The target is large ribosomal subunit protein uL29 from Prochlorococcus marinus: MARPEISEVTKLTDDDLKNKIDEIRKELFDLRFKRATRQLSETHRFKEARIQLAQLLTVQGDRNRSKTSS

The starting binder is an antibody Fv: VH: QVQLQQSGPRLVRPSQTLSLTCAISGDSISSIRAFWSWIRQSPSRGLEWLGRTVYDSKFYNDYAVSVKSRITVNPDTSRNQFTLQLNSVTPEDTALYYCARDRGEGKGSAPGALFYWGQGTLVTVSS VL: QSALTQPASVSGSPGQSITISCTGTSSDFGDYSFVNWYQQHPDKAPKVLLYEFSQRPSGVSSRFSGSKSGNTASLTISGLQAEDQADYHCSSEGDKPIAVFGGGTKLTVL

Computed backbone of the complex, before any changes:
């Protein structure tokens, strides 16, 4: 299970969400370098991590808009 | 502090080769996981990434599909610089050309964020 | 034809908030790994405004914020000021080791 569904992500606390986003950003940073230097053998991991980050950031964005709306 | 200084011609005739140089100070072209890119800007295309080089034991290059058949990026460690060569130019290659560096692995992750830019070189392709 | 679509122009008055969108339009870029935003004043090179969707470099005002929802990244400028009049560009990478810029958005402050 390489990526969570959006419903699983919405259960994370704000701190857990931030930590997971940071973790995936670091992974993508490393995978980008590996791809550029022809060292990436697990190509679907890059796509899976991208999708996972997109889901996490979508939830974070929704929460931030809810907190700043008046 | 990283600085990028560009040089090269302002006018190139159709069918000739456009050649630009980006000299690097305050960093090394072989710095760990630094990406060194060429970008151009025109009214009709906006900003257009052309290609890049990155060092890990040797240099690896990636190029935009639109120019892949005509482009070469040449790193030069002895001069601490990298060049753009674009063959068989047409008036559609008229643009403001930039070199740039994004953050590699290090403090903070910022993949693809081009924090360092050269001053730009306007190249006109016309007869 | 950019894989990232931005509105060509946006305008606002001083003190207002405006939002500039950047939307993936191809299957290669629909789920981005990151989106970076650049501000470009006339005759100047672009400057990183936000990276990785929402991260703000040192020296960039907190009036600039970013978010992502679905395949759209958004740049919001609150408390619009005259010096915010500039071109704004988004960029990303997709499944291939190539970068792409959006078409750019000209912001006019009236």
């Amino acid at each position: 299970m390489a990526r969570p569904e959006i419903s699983e992500v919405t259960k994370l606390t704000d701190d857990d969400l931030k930590n997971k986003i940071d973790e995936i950003r670091k992974e993508l940073f490393d995978l980008r370098f590996k791809r550029a230097t022809r060292q990436l053998s697990e190509t679907h991991r890059f796509k899976e991590a991208r999708i996972q980050l997109a889901q996490l950031l979508t939830v974070q964005g929704d929460r931030n808009r809810s907190k700043t709306s008046s | 502090q990283v600085q990028l200084q560009q040089s090269g011609p302002r006018l190139v005739r159709p069918s000739q080769t456009l050649s630009l140089t980006c000299a690097i100070s305050g960093d090394s072209i072989s710095s760990i996981r630094a990406f060194w890119s060429w970008i151009r800007q025109s009214p009709s295309r906006g900003l257009e990434w052309l290609g890049r080089t990155v060092y890990d034991s040797k240099f690896y290059n990636d190029y935009a599909v639109s120019v892949k058949s005509r482009i070469t990026v040449n790193p030069d460690t002895s001069r601490n610089q990298f060049t753009l060569q674009l063959n068989s130019v047409t008036p559609e290659d008229t643009a403001l050309y930039y070199c740039a560096r994004d953050r590699g692995e290090g403090k903070g992750s910022a993949p693809g964020a081009l924090f360092y830019w050269g001053q730009g070189t306007l190249v006109t392709v016309s007869s | 034809q950019s894989a990232l679509t931005q509105p060509a122009s946006v305008s606002g008055s001083p003190g207002q908030s405006i939002t500039i969108s950047c939307t993936g339009t191809s299957s290669d870029f629909g789920d981005y790994s990151f989106v970076n935003w650049y501000q470009q004043h006339p005759d100047k090179a672009p400057k990183v405004l936000l990276y990785e969707f929402s991260q703000r470099p040192s020296g960039v005002s907190s009036r600039f914020s970013g978010s992502k929802s679905g395949n759209t990244a958004s740049l919001t400028i609150s408390g619009l000021q005259a010096e915010d009049q500039a071109d704004y560009h988004c960029s990303s990478e997709g499944d291939k080791p190539i970068a792409v810029f959006g078409g750019g958005t000209k912001l006019t402050v009236l």

The site is mostly helical, with basic residues such as R25, R32, R35, R38 and R50 alongside the hydrophobic L28, F29, F33 and L57. Antibody residues are marked HC (heavy chain) or LC (light chain) and numbered sequentially along each chain; unmarked residues are the target's. All structures and binding changes here come from computer prediction, with nothing measured at the bench.

## Design 1: HC R33D/D56E

HC R33 forms a salt bridge with D30 and rests on F33, while HC D56 touches F33 and T37 and hydrogen-bonds to Q39. What happens when the first reverses charge and the second lengthens?

Result: The pair is predicted to destabilize the complex, and no reliable pose emerges. Repulsion from D30 may contribute, but either substitution could be responsible.

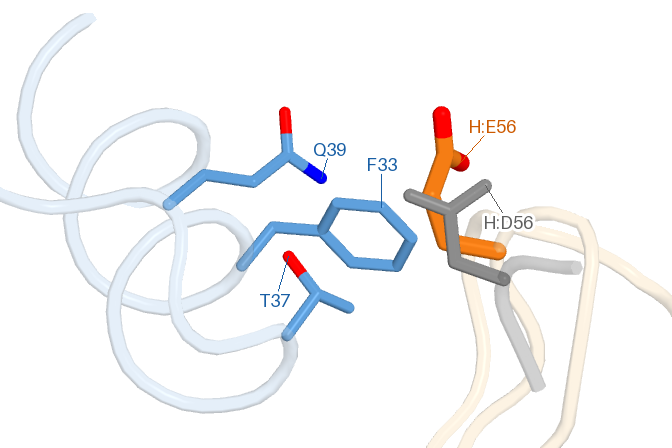
HC D56E, with the old side chain gray, the new one orange and target F33, T37 and Q39 blue. Only one of the repeated predictions is pictured each time, with dashes for its possible hydrogen bonds; the text follows the consensus of the predictions, so the two can differ.

## Design 2: HC V54K/LC F53L

HC V54 lies against F33, and LC F53 against L57. Can lysine and leucine fill these roles?

Result: Strong destabilization is predicted, with no trustworthy pose to inspect. Placing a charge against the F33 ring is one plausible cost.

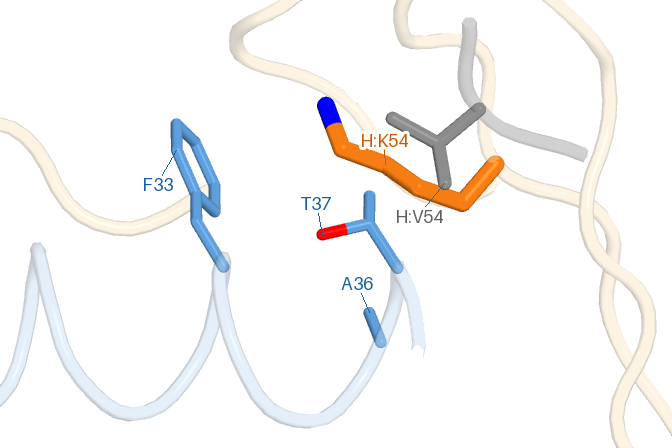
HC V54K beside target F33, A36 and T37.

## Design 3: HC Y60R

HC Y60, in CDR-H2, leans on T37 and R38. How does arginine fare there?

Result: It is predicted to destabilize the complex greatly. The pose is uncertain, but repulsion from R38 is a likely reason. The starting sequence remains the working design.

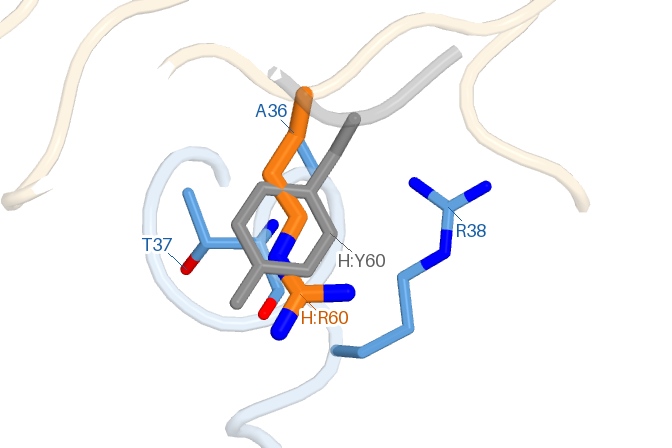
HC Y60R near target A36, T37 and R38.

## Design 4: HC D56M/P111G

HC D56 meets F33, T37 and Q39, and HC P111, in CDR-H3, touches F29 and R32. What do methionine and glycine do?

Result: They are predicted to stabilize the complex, and both enter the working design. Methionine keeps the F33 and T37 contacts without the Q39 hydrogen bond. Glycine only grazes R32, but HC S109 gains a backbone hydrogen bond to R32, HC A110 reaches L28 and HC F35 reaches F29. A nonpolar neighbor may suit F33, and glycine may let the loop resettle.

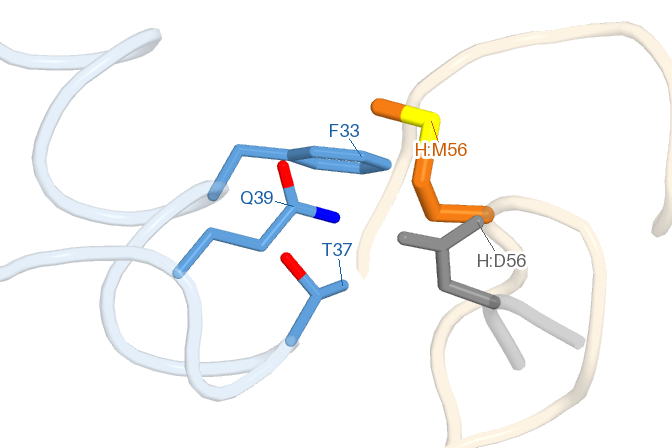
HC D56M with target F33, T37 and Q39.

## Design 5: HC S109A/A110F

HC S109 has that backbone bond to R32, and HC A110 sits against R25 and L28. What if one loses its hydroxyl and the other gains a ring?

Result: The prediction is a less stable complex. Phenylalanine spans R25, L28, F29 and L53 and makes a backbone bond to R32, while alanine hardly reaches F29. However, HC F35, LC E52 and LC P97 lose packing, so the ring may unsettle the surrounding interface.

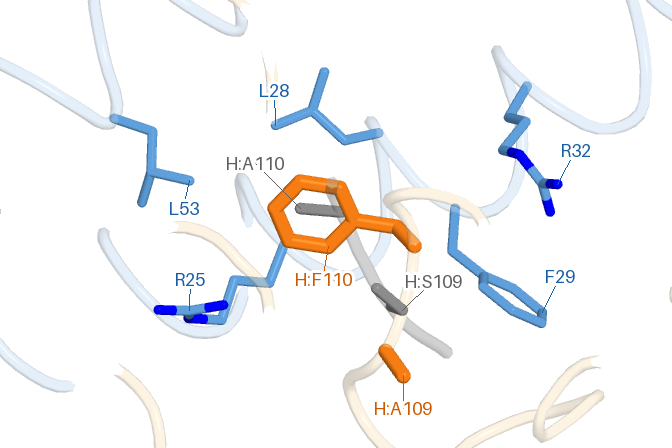
HC S109A/A110F among target R25, L28, F29, R32 and L53.

## Design 6: HC Y55K/LC D31T

HC Y55 only brushes F33, and LC D31 skims K47 and R50. Do such peripheral positions matter?

Result: The pair is predicted to destabilize the complex sharply, leaving no dependable pose. The faint contacts do not explain this, though both substitutions make the binder more positive against a basic site.

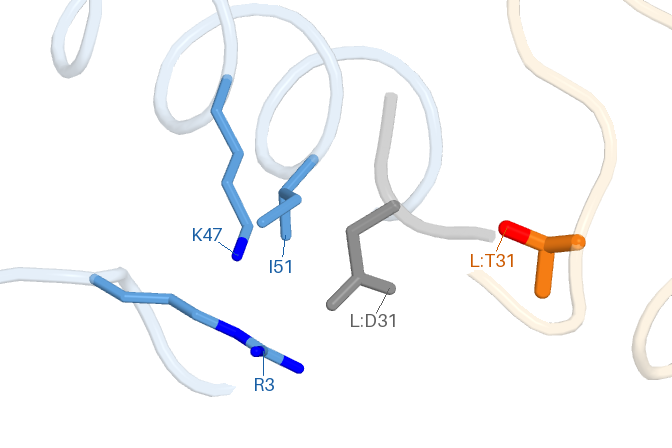
LC D31T, overlaid on the earlier pose, with target R3, K47 and I51.

## Design 7: HC M56S/LC A99L

HC M56 contacts F33 and T37, while LC A99 has no consistent target partner. What comes of shrinking one and enlarging the other?

Result: Predicted stability is about the same, and the working design stays. Serine still touches F33 and T37, and leucine finds no steady contact. Methionine's length appears dispensable.

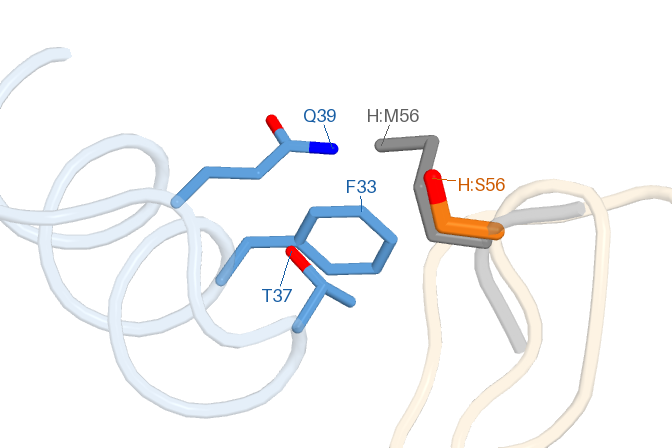
HC M56S beside target F33, T37 and Q39.

## Design 8: HC Y60S/A110Y

HC Y60 rests on T37 and R38, and HC A110 on R25 and L28. What if tyrosine leaves one position and appears at the other?

Result: A large destabilization is predicted. Serine keeps T37 but loses R38, the new tyrosine reaches only alanine's partners, and HC F35 leaves F29. Lost packing and added bulk could both contribute.

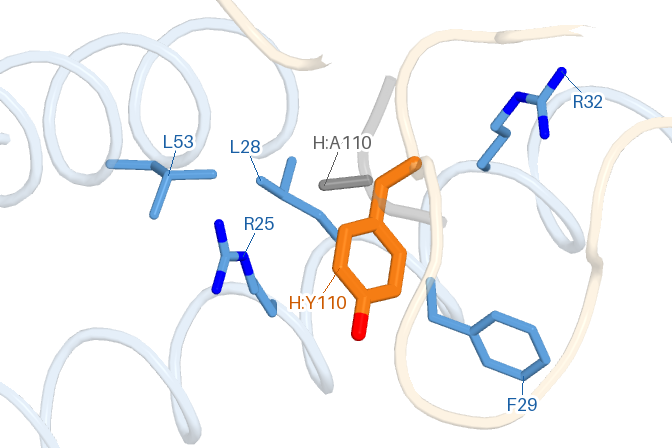
HC A110Y with target R25, L28, F29, R32 and L53.

## Design 9: HC Y60I

Can a branched aliphatic side chain replace HC Y60 against T37 and R38?

Result: Isoleucine is predicted to destabilize the complex. It touches the same residues, so contacts alone give no explanation. A flat aromatic ring may fit against R38 better.

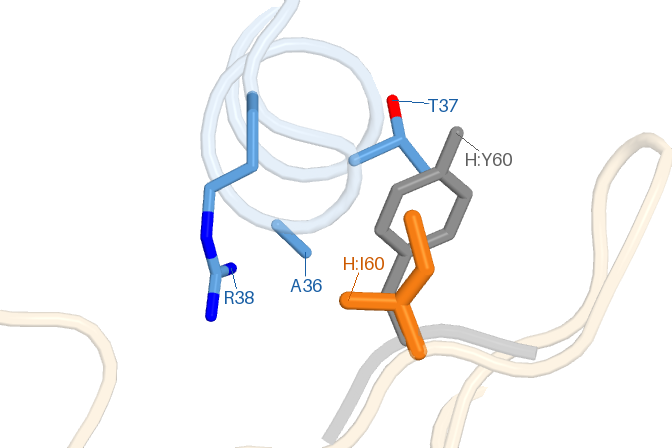
HC Y60I near target A36, T37 and R38.

## Design 10: HC S109R/LC D31S

HC S109 makes a backbone bond to R32, and LC D31 lies at the fringe of K47 and R50. How do arginine and serine compare?

Result: Together they are predicted to destabilize the complex. Arginine meets F29 but loses the R32 bond, and serine grazes A54. CDR-L2 gains contacts with R25 and L57, while HC F35 leaves F29 and LC F34 leaves R50. A more positive binder may again be the problem.

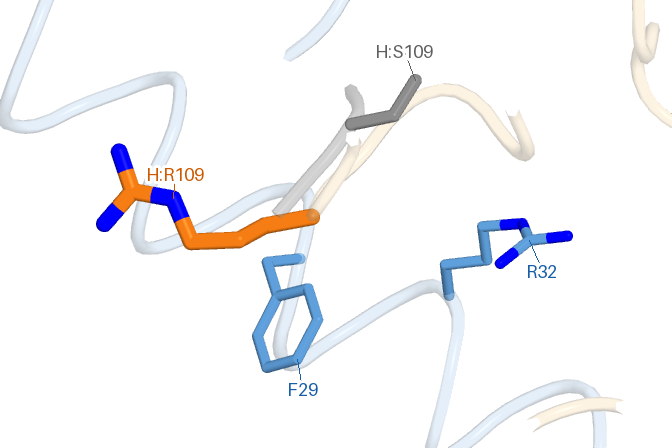
HC S109R beside target F29 and R32.

## Design 11: HC R33G/G108Y

HC R33 pairs with D30 and touches F29 and F33, whereas HC G108 scarcely reaches F29. What happens when bulk moves from CDR-H1 to CDR-H3?

Result: The complex is predicted to be more stable, and this becomes the working design. Tyrosine lies against K26 and F29, while glycine gives up the salt bridge and only brushes F29. HC Y60 gains F33 and HC D62 gains A36, though HC M56 loses T37 and HC N61 its R38 bond. The new aromatic packing may outweigh the losses.

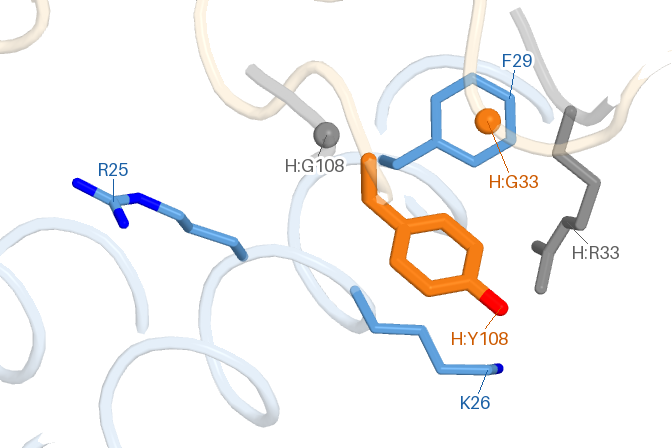
HC R33G/G108Y with target R25, K26 and F29, the old binder overlaid on the new pose.

## Design 12: HC M56D

HC M56 now touches F29 and F33. What does restoring aspartate do?

Result: Destabilization is predicted, even though aspartate contacts F33 and T37 and recovers the Q39 hydrogen bond. HC F35 loses F29, and HC Y60 shifts from F33 to R38. Since serine is tolerated in design 7, avoiding charge beside F33 may matter more than size.

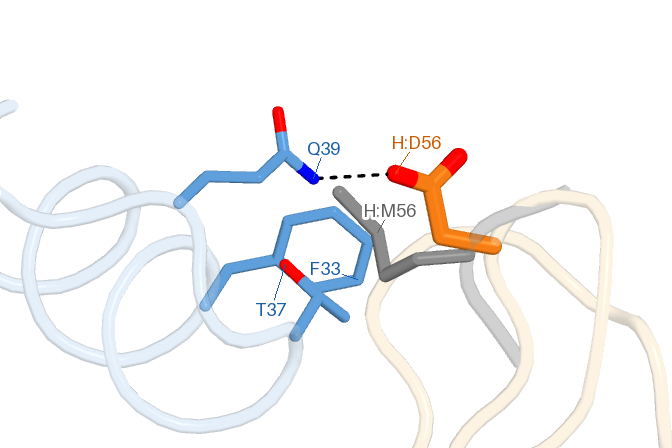
HC M56D with target F33, T37 and Q39, the old binder overlaid on the new pose.

## Design 13: HC Y108N

HC Y108 covers K26 and F29. Can the smaller, polar asparagine take over?

Result: This substitution is predicted to destabilize the complex. Asparagine holds F29 but loses K26, suggesting that tyrosine's broad surface contributes in its own right.

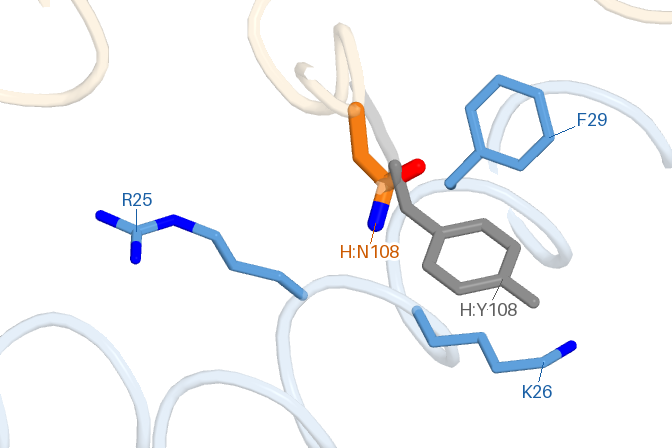
HC Y108N near target R25, K26 and F29.

## Design 14: LC Y51F

LC Y51, in the framework, makes glancing contact with R25. Does its hydroxyl matter?

Result: Predicted stability is essentially unchanged, and the working design keeps tyrosine. Phenylalanine touches R25 just as lightly, so the hydroxyl probably adds little.

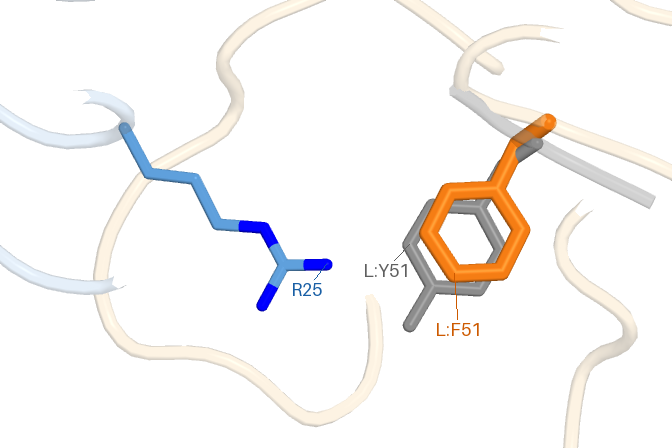
LC Y51F beside target R25.

## Design 15: HC G33L/LC E52R

HC G33 brushes F29, and LC E52 forms a salt bridge with R25. What follows from enlarging one and reversing the other's charge?

Result: The complex is predicted to be far less stable, and its pose is unresolved. Arginine facing R25 is a likely cause, though leucine's effect cannot be separated.

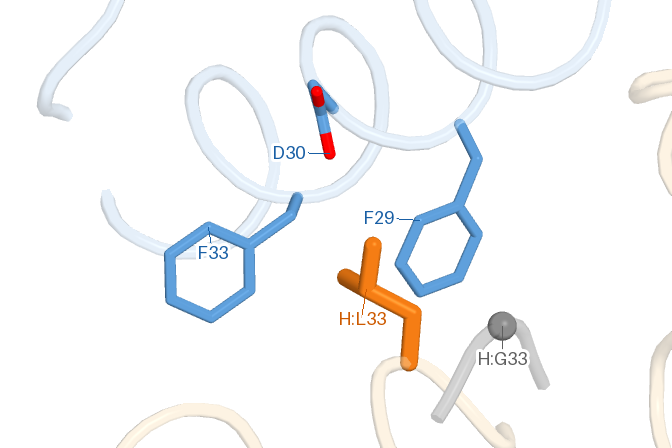
HC G33L, overlaid on the earlier pose, with target F29, D30 and F33.

## Design 16: LC F34D

LC F34, in CDR-L1, nestles against L28, R50 and L53. What if a small acid replaces the ring?

Result: Aspartate is predicted to stabilize the complex and joins the working design. It trades that packing for a salt bridge with R50. LC D31 gains I51, and HC N61 regains its R38 bond as other heavy-chain contacts shift. Pairing with R50's charge seems worth more than covering it.

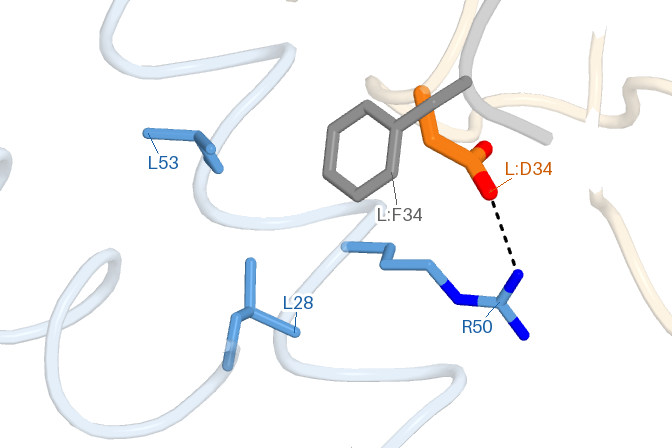
LC F34D among target L28, R50 and L53.

## Design 17: LC D31E/E93Q

LC D31 now pairs with R3 and touches I51, while LC E93 forms salt bridges with R32 and R35. What if the first lengthens and the second turns neutral?

Result: Severe destabilization is predicted. Glutamate keeps R3 but loses I51, and glutamine only skims R32, R35 and R50. The lost salt bridges are the likeliest cause, although neither substitution is tested alone.

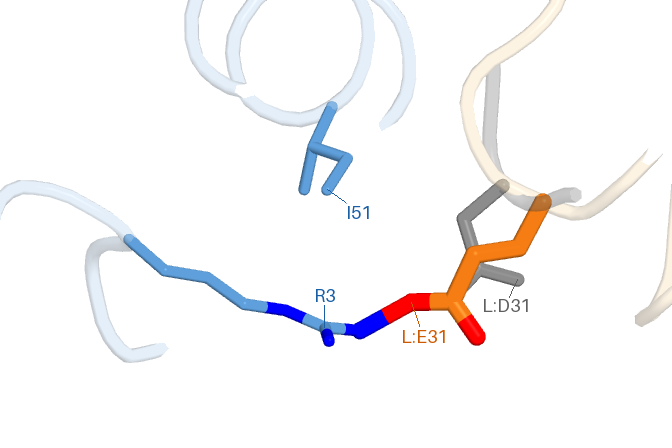
LC D31E beside target R3 and I51.

## What this target wants

The best design carries HC R33G/D56M/G108Y/P111G and LC F34D: VH: QVQLQQSGPRLVRPSQTLSLTCAISGDSISSIGAFWSWIRQSPSRGLEWLGRTVYMSKFYNDYAVSVKSRITVNPDTSRNQFTLQLNSVTPEDTALYYCARDRGEGKYSAGGALFYWGQGTLVTVSS VL: QSALTQPASVSGSPGQSITISCTGTSSDFGDYSDVNWYQQHPDKAPKVLLYEFSQRPSGVSSRFSGSKSGNTASLTISGLQAEDQADYHCSSEGDKPIAVFGGGTKLTVL

Its complex is predicted to be far more stable than the starting one, with moderate confidence in the modelled interface.

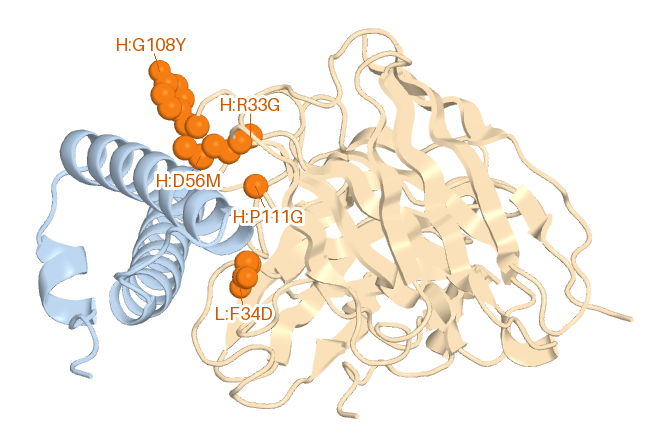
The final complex, with the target pale blue, the binder pale orange and substituted side chains as orange spheres.

The predictions favor acids facing the target's arginines: LC D34 and LC D95 at R50, LC E93 at R32 and R35, LC E52 at R25, HC D102 at R32 and HC D62 at R38. Of these, only LC D34 is tested in isolation.

Around F33 they favor uncharged side chains, supplied by HC F35, HC V54 and HC M56, with serine apparently tolerated at the last. Tyrosine is preferred at HC 60, against T37 and R38, and at HC 108, which ends up against R25 and K26. Small residues appear to suit HC 109 to 111, though that evidence comes from paired substitutions.

The predictions disfavor added positive charge, an acid at HC 56 and bulky rings at HC 110, even when a ring touches more of the target.